Designing a Minibinder for FlgB

The target is the flagellar basal body rod protein FlgB from Candidatus Melainabacteria, and the starting design is a 68-residue minibinder that lays two helices against its helical surface. All structures and outcomes here come from prediction rather than measurement, and real binding may differ.

Target: MDILNKRSMEIASLAMDGLAIRHKAISSNIANSESPDYRRVTVDFEGQLRRIIDTDNRHEQNMLENMDKEDATPYKAGKNDLNYRDFKPEIAMSEGASGVNNVNIETEMADLAKTGIMYDALATLQQKAFQGMKEVIERGGRG

Starting design: DERELRRFLRDLAEDFEYALGELEQIGDPELKEIIKEFFKEILRYLREVVDDDDVRDEIEEILRRFFR

Folding the sequences together gives this model.
Amino acid sequence: MDILNKRSMEIASLAMDGLAIRHKAISSNIANSESPDYRRVTVDFEGQLRRIIDTDNRHEQNMLENMDKEDATPYKAGKNDLNYRDFKPEIAMSEGASGVNNVNIETEMADLAKTGIMYDALATLQQKAFQGMKEVIERGGRG
Amino acid sequence: DERELRRFLRDLAEDFEYALGELEQIGDPELKEIIKEFFKEILRYLREVVDDDDVRDEIEEILRRFFR
């Protein structure tokens, strides 16, 4: 089955996956805020996803330049290529001193709310965009 | 029809501005760029598949407004 705009759906889907994993990590931090051996967990995904997107943009630009002129210097695409399949948010534990739990409950609760707000906003935007693209294709195809 | 499609584009641009506004308050500039790339790809796709020149021009204007 073909998706209408695969690249945009990959970008949105991976961003929401990263936010969901972060939401889960923050929930764990909150649940363990009183555990003396617990180390606060963070999730970093935006930088990796930006690099995947930038790499994809750069490959496209490189293809355009090579088509124009030369040298087919060793461009070697072909690897599936965008590395969207390899996306893995980075999960890190804090470097706390032993016996000290670094969880600040109020900060974690604020971060949980922010993460949820962004997940919901992105999901709404994706849903509306997908619905509109589907309608454009169905109506444009009938004319 | 063209009127519904233009309304869809306006509504979509408003939702995009809302998401950008929330990101400014949260302070996540990397996610902001990711969402901008997402929106750019949607507009580029729509520009290619839309039959109407006036609608396509409106898509171009939205692209210039948000991406240069």

The binder's first helix runs along the target from Arg139 to Lys114. Its second sets Leu31, Ile34, Phe38 and Tyr45 against largely nonpolar patches, while its Glu41 forms a salt bridge with target Arg7. Each variant makes two swaps in the incumbent, the best design so far, and is judged against it.

With alanine 19 to proline and glutamate 41 to asparagine, the binder's predicted hold loosens sharply. No reliable complex emerges. Proline probably disrupts the first helix where alanine grazed target Ala121, and neutral asparagine cannot keep the salt bridge to target Arg7.

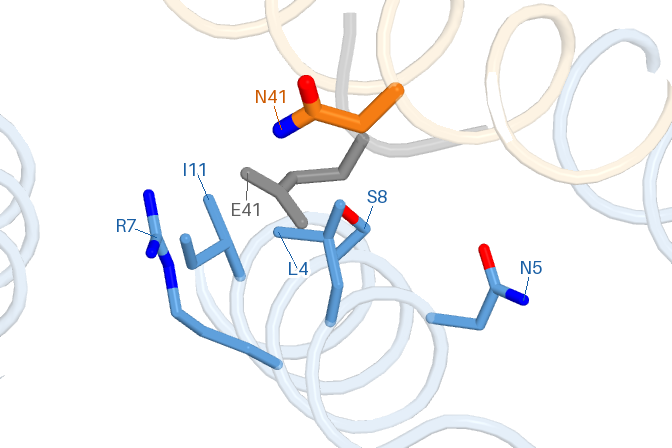
Glutamate 41 to asparagine near target Asn5, Arg7 and Ser8, with the old side chain gray, the new one orange and target residues blue. Here and below, any dashes link polar atoms that lie close in one sampled model; the discussion ignores those that don't recur across predictions.

For the variant with aspartate 15 to glutamate and phenylalanine 38 to lysine, predicted affinity falls steeply, and the binder's placement is uncertain. Glutamate retains the charge that paired with target Lys128. The likelier culprit is lysine, which brings a charge where the ring lay against target Ser8, Ala12, Leu125 and Gln126.

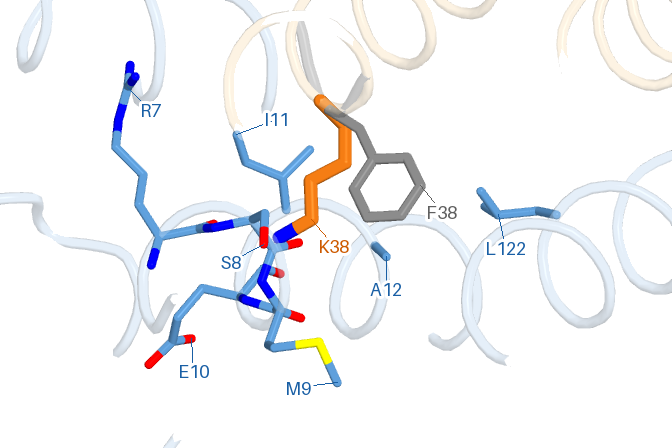
Phenylalanine 38 to lysine, laid onto the earlier design's pose, near target Ser8, Ala12 and Leu122.

Should alanine 19 to tyrosine and isoleucine 42 to valine be made, recognition of the target is expected to improve. Tyrosine spreads over target Ala121, Thr124 and Leu125, valine still meets target Ala129, and binder Arg44 gains a salt bridge with target Glu60. The credit cannot be divided, and both swaps enter the incumbent.

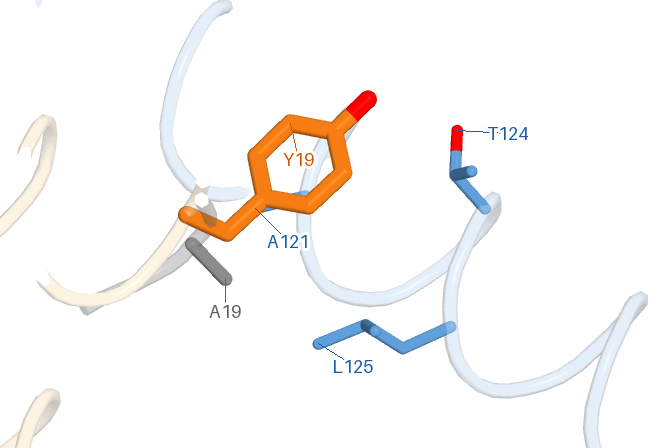
Alanine 19 to tyrosine beside target Ala121, Thr124 and Leu125.

Should the binder carry tyrosine 19 to alanine and glutamate 33 to alanine, its predicted affinity holds about steady. Ala19 only skims the target, while Ala33 still touches target Arg50. The tyrosine's broad contact may therefore matter less than it appears to. The incumbent stays.

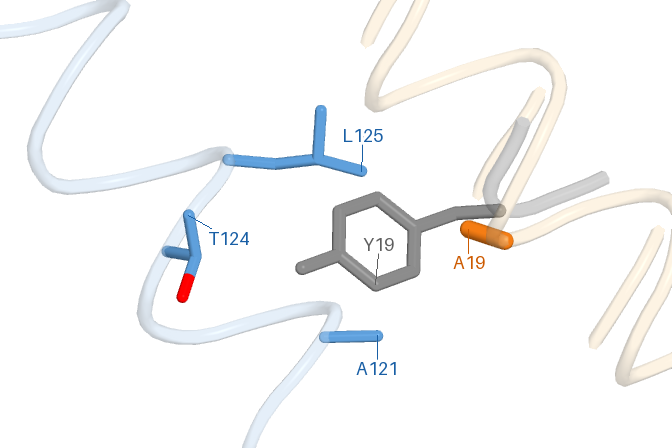
Tyrosine 19 to alanine, with target Ala121, Thr124 and Leu125.

For aspartate 1 to tryptophan with isoleucine 34 to methionine, the computed outcome is strongly negative, with no dependable binding arrangement. Binder Asp1 merely brushed target Arg139, whereas binder Ile34 nestled among target Glu46, Leu49, Arg50 and Ile53. Flexible methionine may suit that space less well than branched isoleucine.

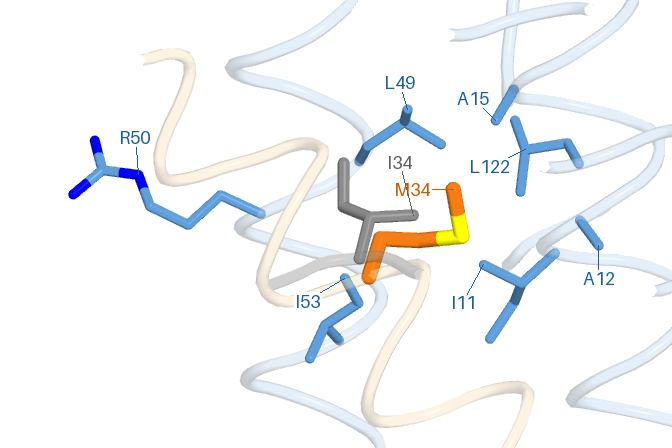
Isoleucine 34 to methionine among target Leu49, Arg50 and Ile53.

Swapping isoleucine 26 to glutamate and phenylalanine 38 to tyrosine weakens predicted binding. Glutamate stays by target Lys114 but loses target Ile117 and Met118. Tyrosine keeps the ring's contacts and adds a hydrogen bond to the backbone of target Gln126. Lost nonpolar contact, or the cost of burying a hydroxyl, may outweigh that bond.

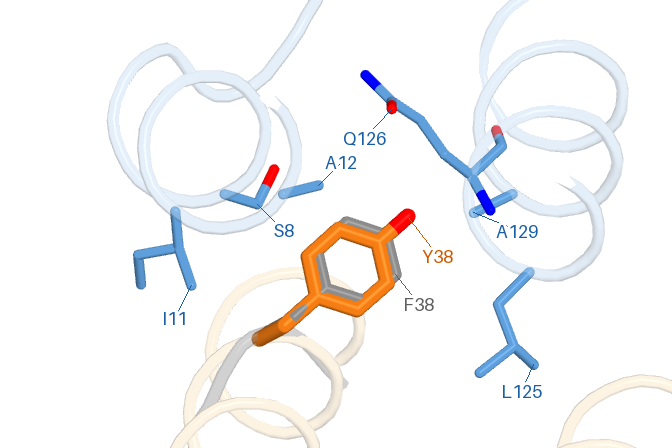
Phenylalanine 38 to tyrosine near target Ala12, Leu125 and Gln126.

With tyrosine 19 to alanine and arginine 44 to lysine, the modelled hold is essentially unchanged. Lysine preserves the salt bridge to target Glu60, and binder Leu12 gains contact with target Lys128 and Ala129. Again the ring at position 19 seems dispensable, though the incumbent keeps it.

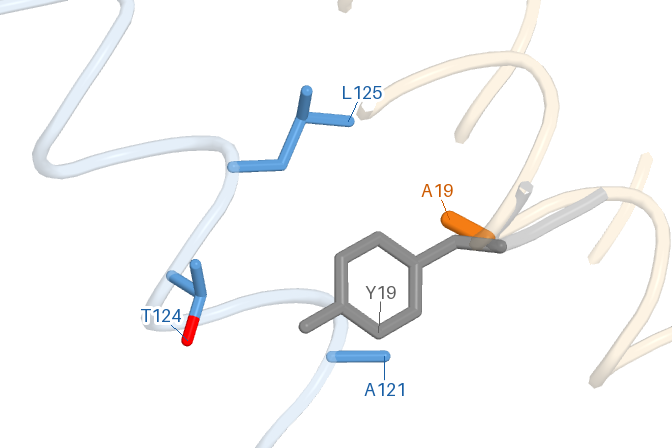
Tyrosine 19 to alanine next to target Ala121, Thr124 and Leu125.

For the variant with isoleucine 34 to aspartate and tyrosine 45 to glutamine, predicted affinity drops sharply, leaving no trustworthy complex. Aspartate puts a negative charge where isoleucine met target Leu49 and Glu46. Glutamine removes the ring that covered target Leu4, Asn5 and Met133. Either could be costly.

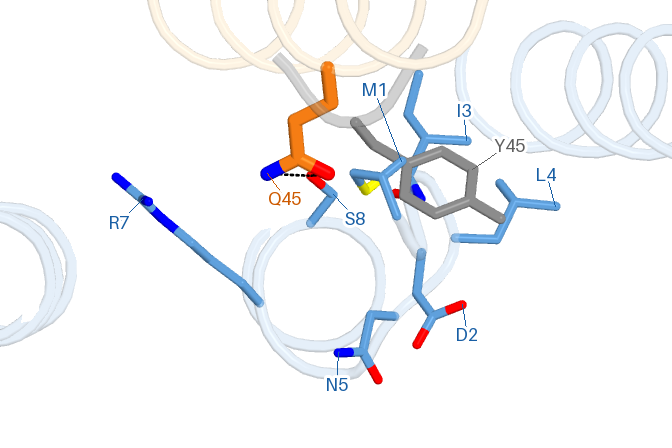
Tyrosine 45 to glutamine near target Leu4, Asn5 and Arg7.

Should phenylalanine 16 to methionine and phenylalanine 38 to lysine be made, predicted recognition deteriorates badly, and the binder finds no convincing position. Binder Phe16 had only slight contact with target Leu125. Lysine 38 has now fared this way with different partners, suggesting that its site rejects a charge.

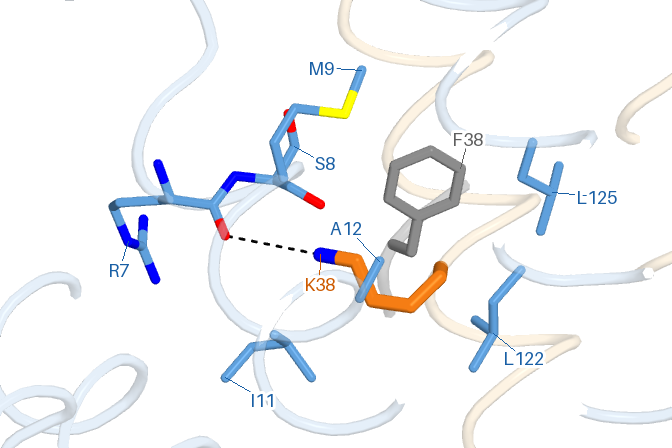
Phenylalanine 38 to lysine amid target Ser8, Ala12 and Leu125.

Should the binder carry isoleucine 35 to alanine and arginine 44 to tyrosine, its expected affinity falls a long way. The complex becomes too uncertain to read. Alanine probably cannot reach target Leu122 as isoleucine did, and tyrosine cannot form the salt bridge with target Glu60.

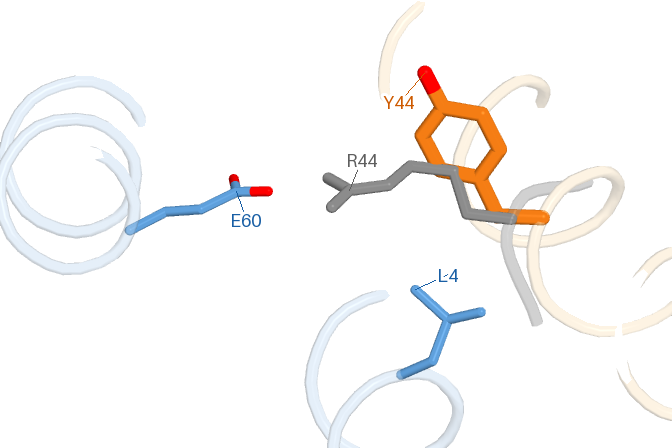
Arginine 44 to tyrosine, with target Leu4 and Glu60.

For aspartate 15 to alanine with valine 49 to glutamate, the computed outcome is positive. Alanine gives up the salt bridge to target Lys128 but still touches it, and glutamate makes less contact with target Val136 than valine did. These contacts do not explain the gain, although alanine favors helices and binder Val42 now reaches target Met133. This variant becomes the incumbent.

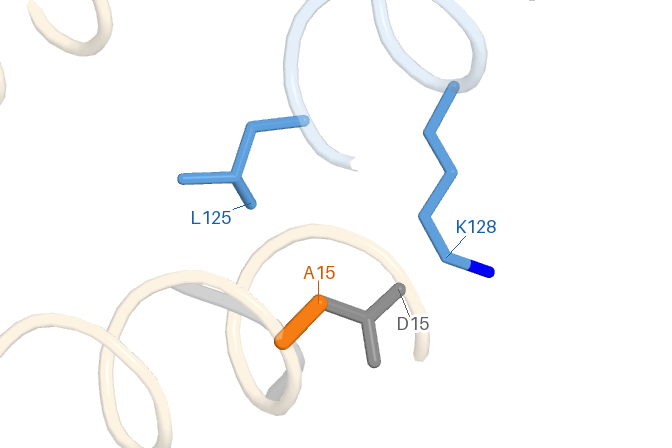
Aspartate 15 to alanine beside target Leu125 and Lys128.

Swapping leucine 31 to glutamate and isoleucine 35 to valine weakens predicted binding. Glutamate leaves target Leu19 and pairs with target Arg22, but also sits near the like charge of target Glu46, which may offset the new salt bridge. Valine keeps target Leu122 and adds Met118.

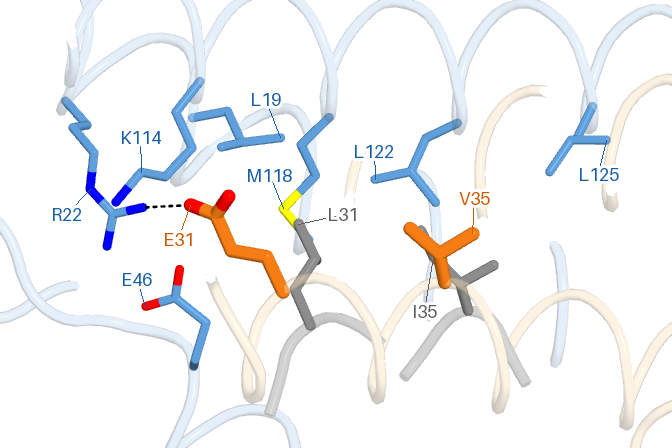
Leucine 31 to glutamate and isoleucine 35 to valine near target Arg22, Glu46, Met118 and Leu122.

With aspartate 28 to tyrosine and leucine 46 to isoleucine, the predicted hold loosens. Tyrosine removes a repulsion with target Glu46 and adds contact with target Lys114. Isoleucine keeps target Val136 but loses Met133, a possible cost, as is giving up an aspartate well suited to the binder's loop.

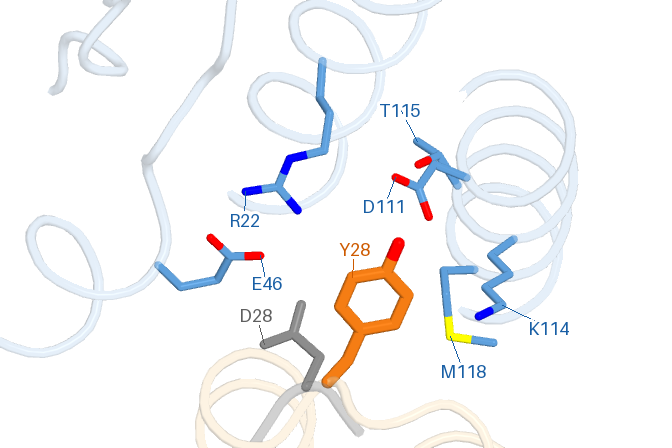
Aspartate 28 to tyrosine near target Glu46, Lys114 and Met118.

For the variant with glutamate 30 to arginine and isoleucine 34 to serine, modelled affinity plunges, and no credible pose remains. Arginine replaces a salt bridge to target Arg50 with likely repulsion. Small, polar serine presumably leaves target Leu49 and Ile53 uncovered.

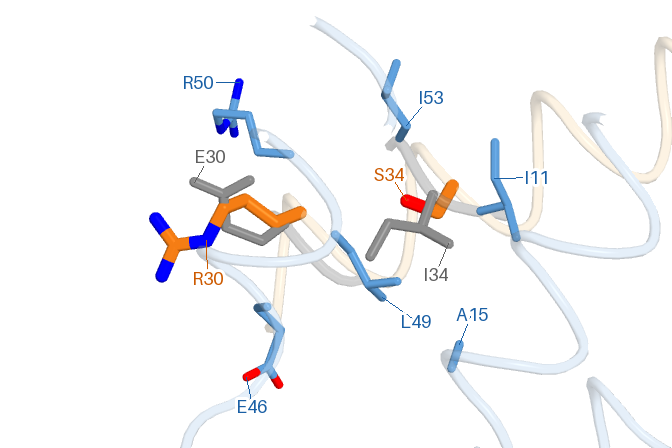
Glutamate 30 to arginine and isoleucine 34 to serine by target Glu46, Leu49, Arg50 and Ile53.

Should aspartate 1 to phenylalanine and phenylalanine 8 to leucine be made, recognition is expected to deteriorate. The new ring rests on target Arg139, which loses its salt bridge with binder Glu4. Leucine meets target Gln131 instead of Lys128 and Gly132. Which change matters is unclear.

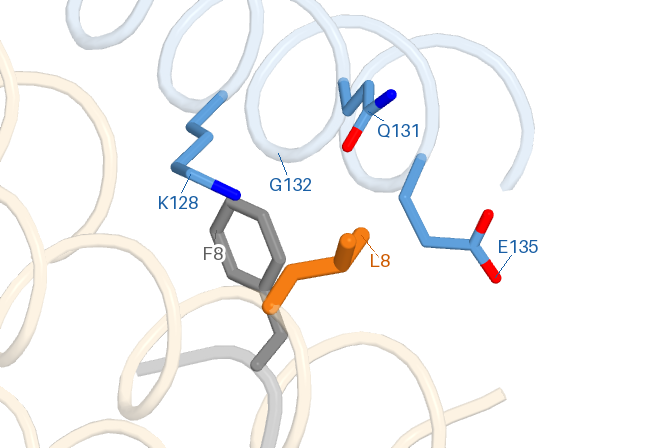
Phenylalanine 8 to leucine near target Lys128, Gln131 and Gly132.

Should the binder carry phenylalanine 8 to glutamate and phenylalanine 38 to isoleucine, its predicted affinity falls greatly. Glutamate approaches the like charge of target Glu135. Isoleucine touches target Ile11 and Ala12 but no longer reaches Leu125, Gln126 or Ala129, suggesting that this site needs size and shape as well as nonpolar character.

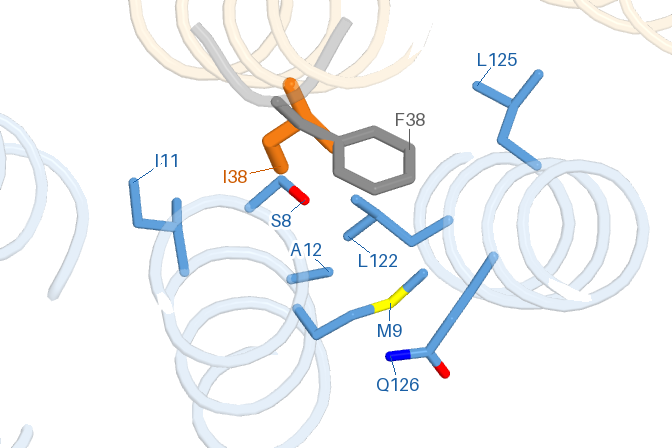
Phenylalanine 38 to isoleucine among target Ile11, Ala12, Leu125 and Gln126.

For leucine 31 to lysine with glutamate 37 to alanine, the computed outcome is roughly flat. Lysine loses target Leu19 and nears the positive target Arg22, but keeps Met118 and forms a salt bridge with Glu46, perhaps an even trade. Alanine still touches target Ile53. The incumbent stands.

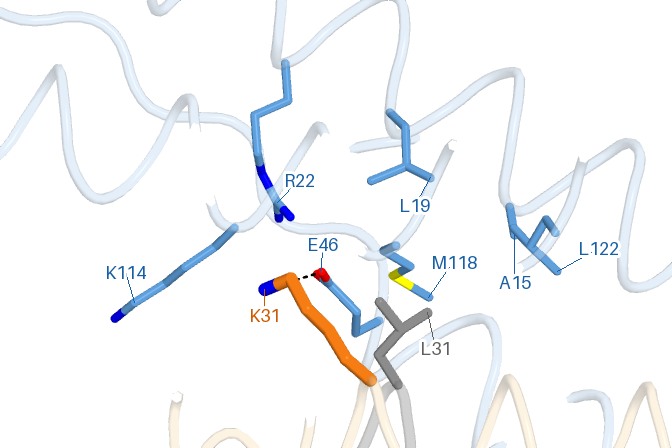
Leucine 31 to lysine near target Leu19, Arg22, Glu46 and Met118.

Swapping phenylalanine 8 to asparagine and leucine 31 to methionine improves predicted binding. Methionine keeps target Leu19 and Met118 and extends to Phe45 and Glu46, plausibly filling the site better without adding charge. Asparagine only grazes target Gln131, Gly132 and Glu135, so the ring it replaces is apparently not essential. Both swaps are kept, with neither tested alone.

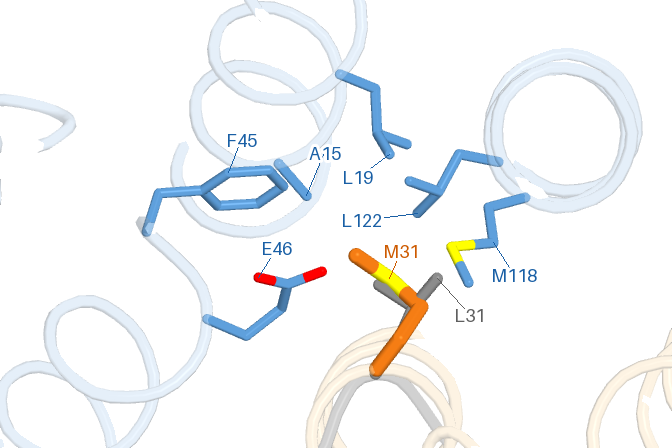
Leucine 31 to methionine among target Leu19, Phe45, Glu46 and Met118.

This variant is the best overall, with a confidently modelled interface and far better predicted binding than the start. It carries Asn8, Ala15, Tyr19, Met31, Val42 and Glu49.

Final design: DERELRRNLRDLAEAFEYYLGELEQIGDPEMKEIIKEFFKEVLRYLREEVDDDDVRDEIEEILRRFFR

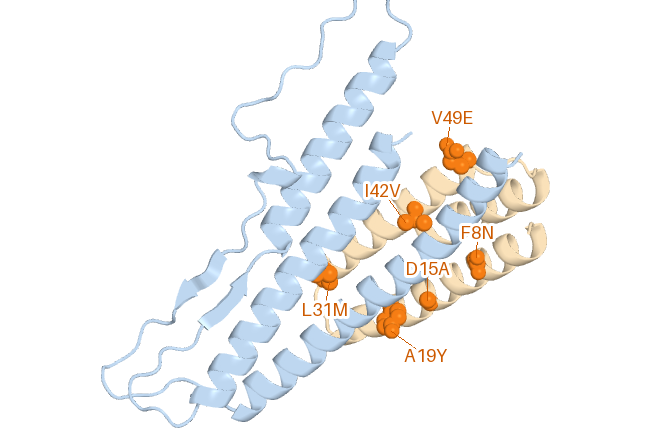
The final complex, with the target pale blue, the binder pale orange and side chains that differ from the start as orange spheres.

The predictions favor an interface carried by the binder's second helix, though paired swaps make each assignment an inference. They prefer phenylalanine at 38 against target Ala12 and Leu125, isoleucine at 34 against target Leu49 and Ile53, and a long, uncharged side chain such as methionine at 31. Binder Ile26, Ile35, Val42, Tyr45 and Leu46 extend that packing. Around it, the predictions favor acids at binder positions 30 and 41, facing target Arg50 and Arg7, and a base at 44, facing target Glu60.

Binder positions 15, 19, 33 and 37 appear to accept alanine, and position 8 a neutral polar residue. The predictions argue against proline within the first helix, lysine or isoleucine at 38, small polar residues at 34, and acids placed beside the target's Glu46 or Glu135 at positions 31 and 8.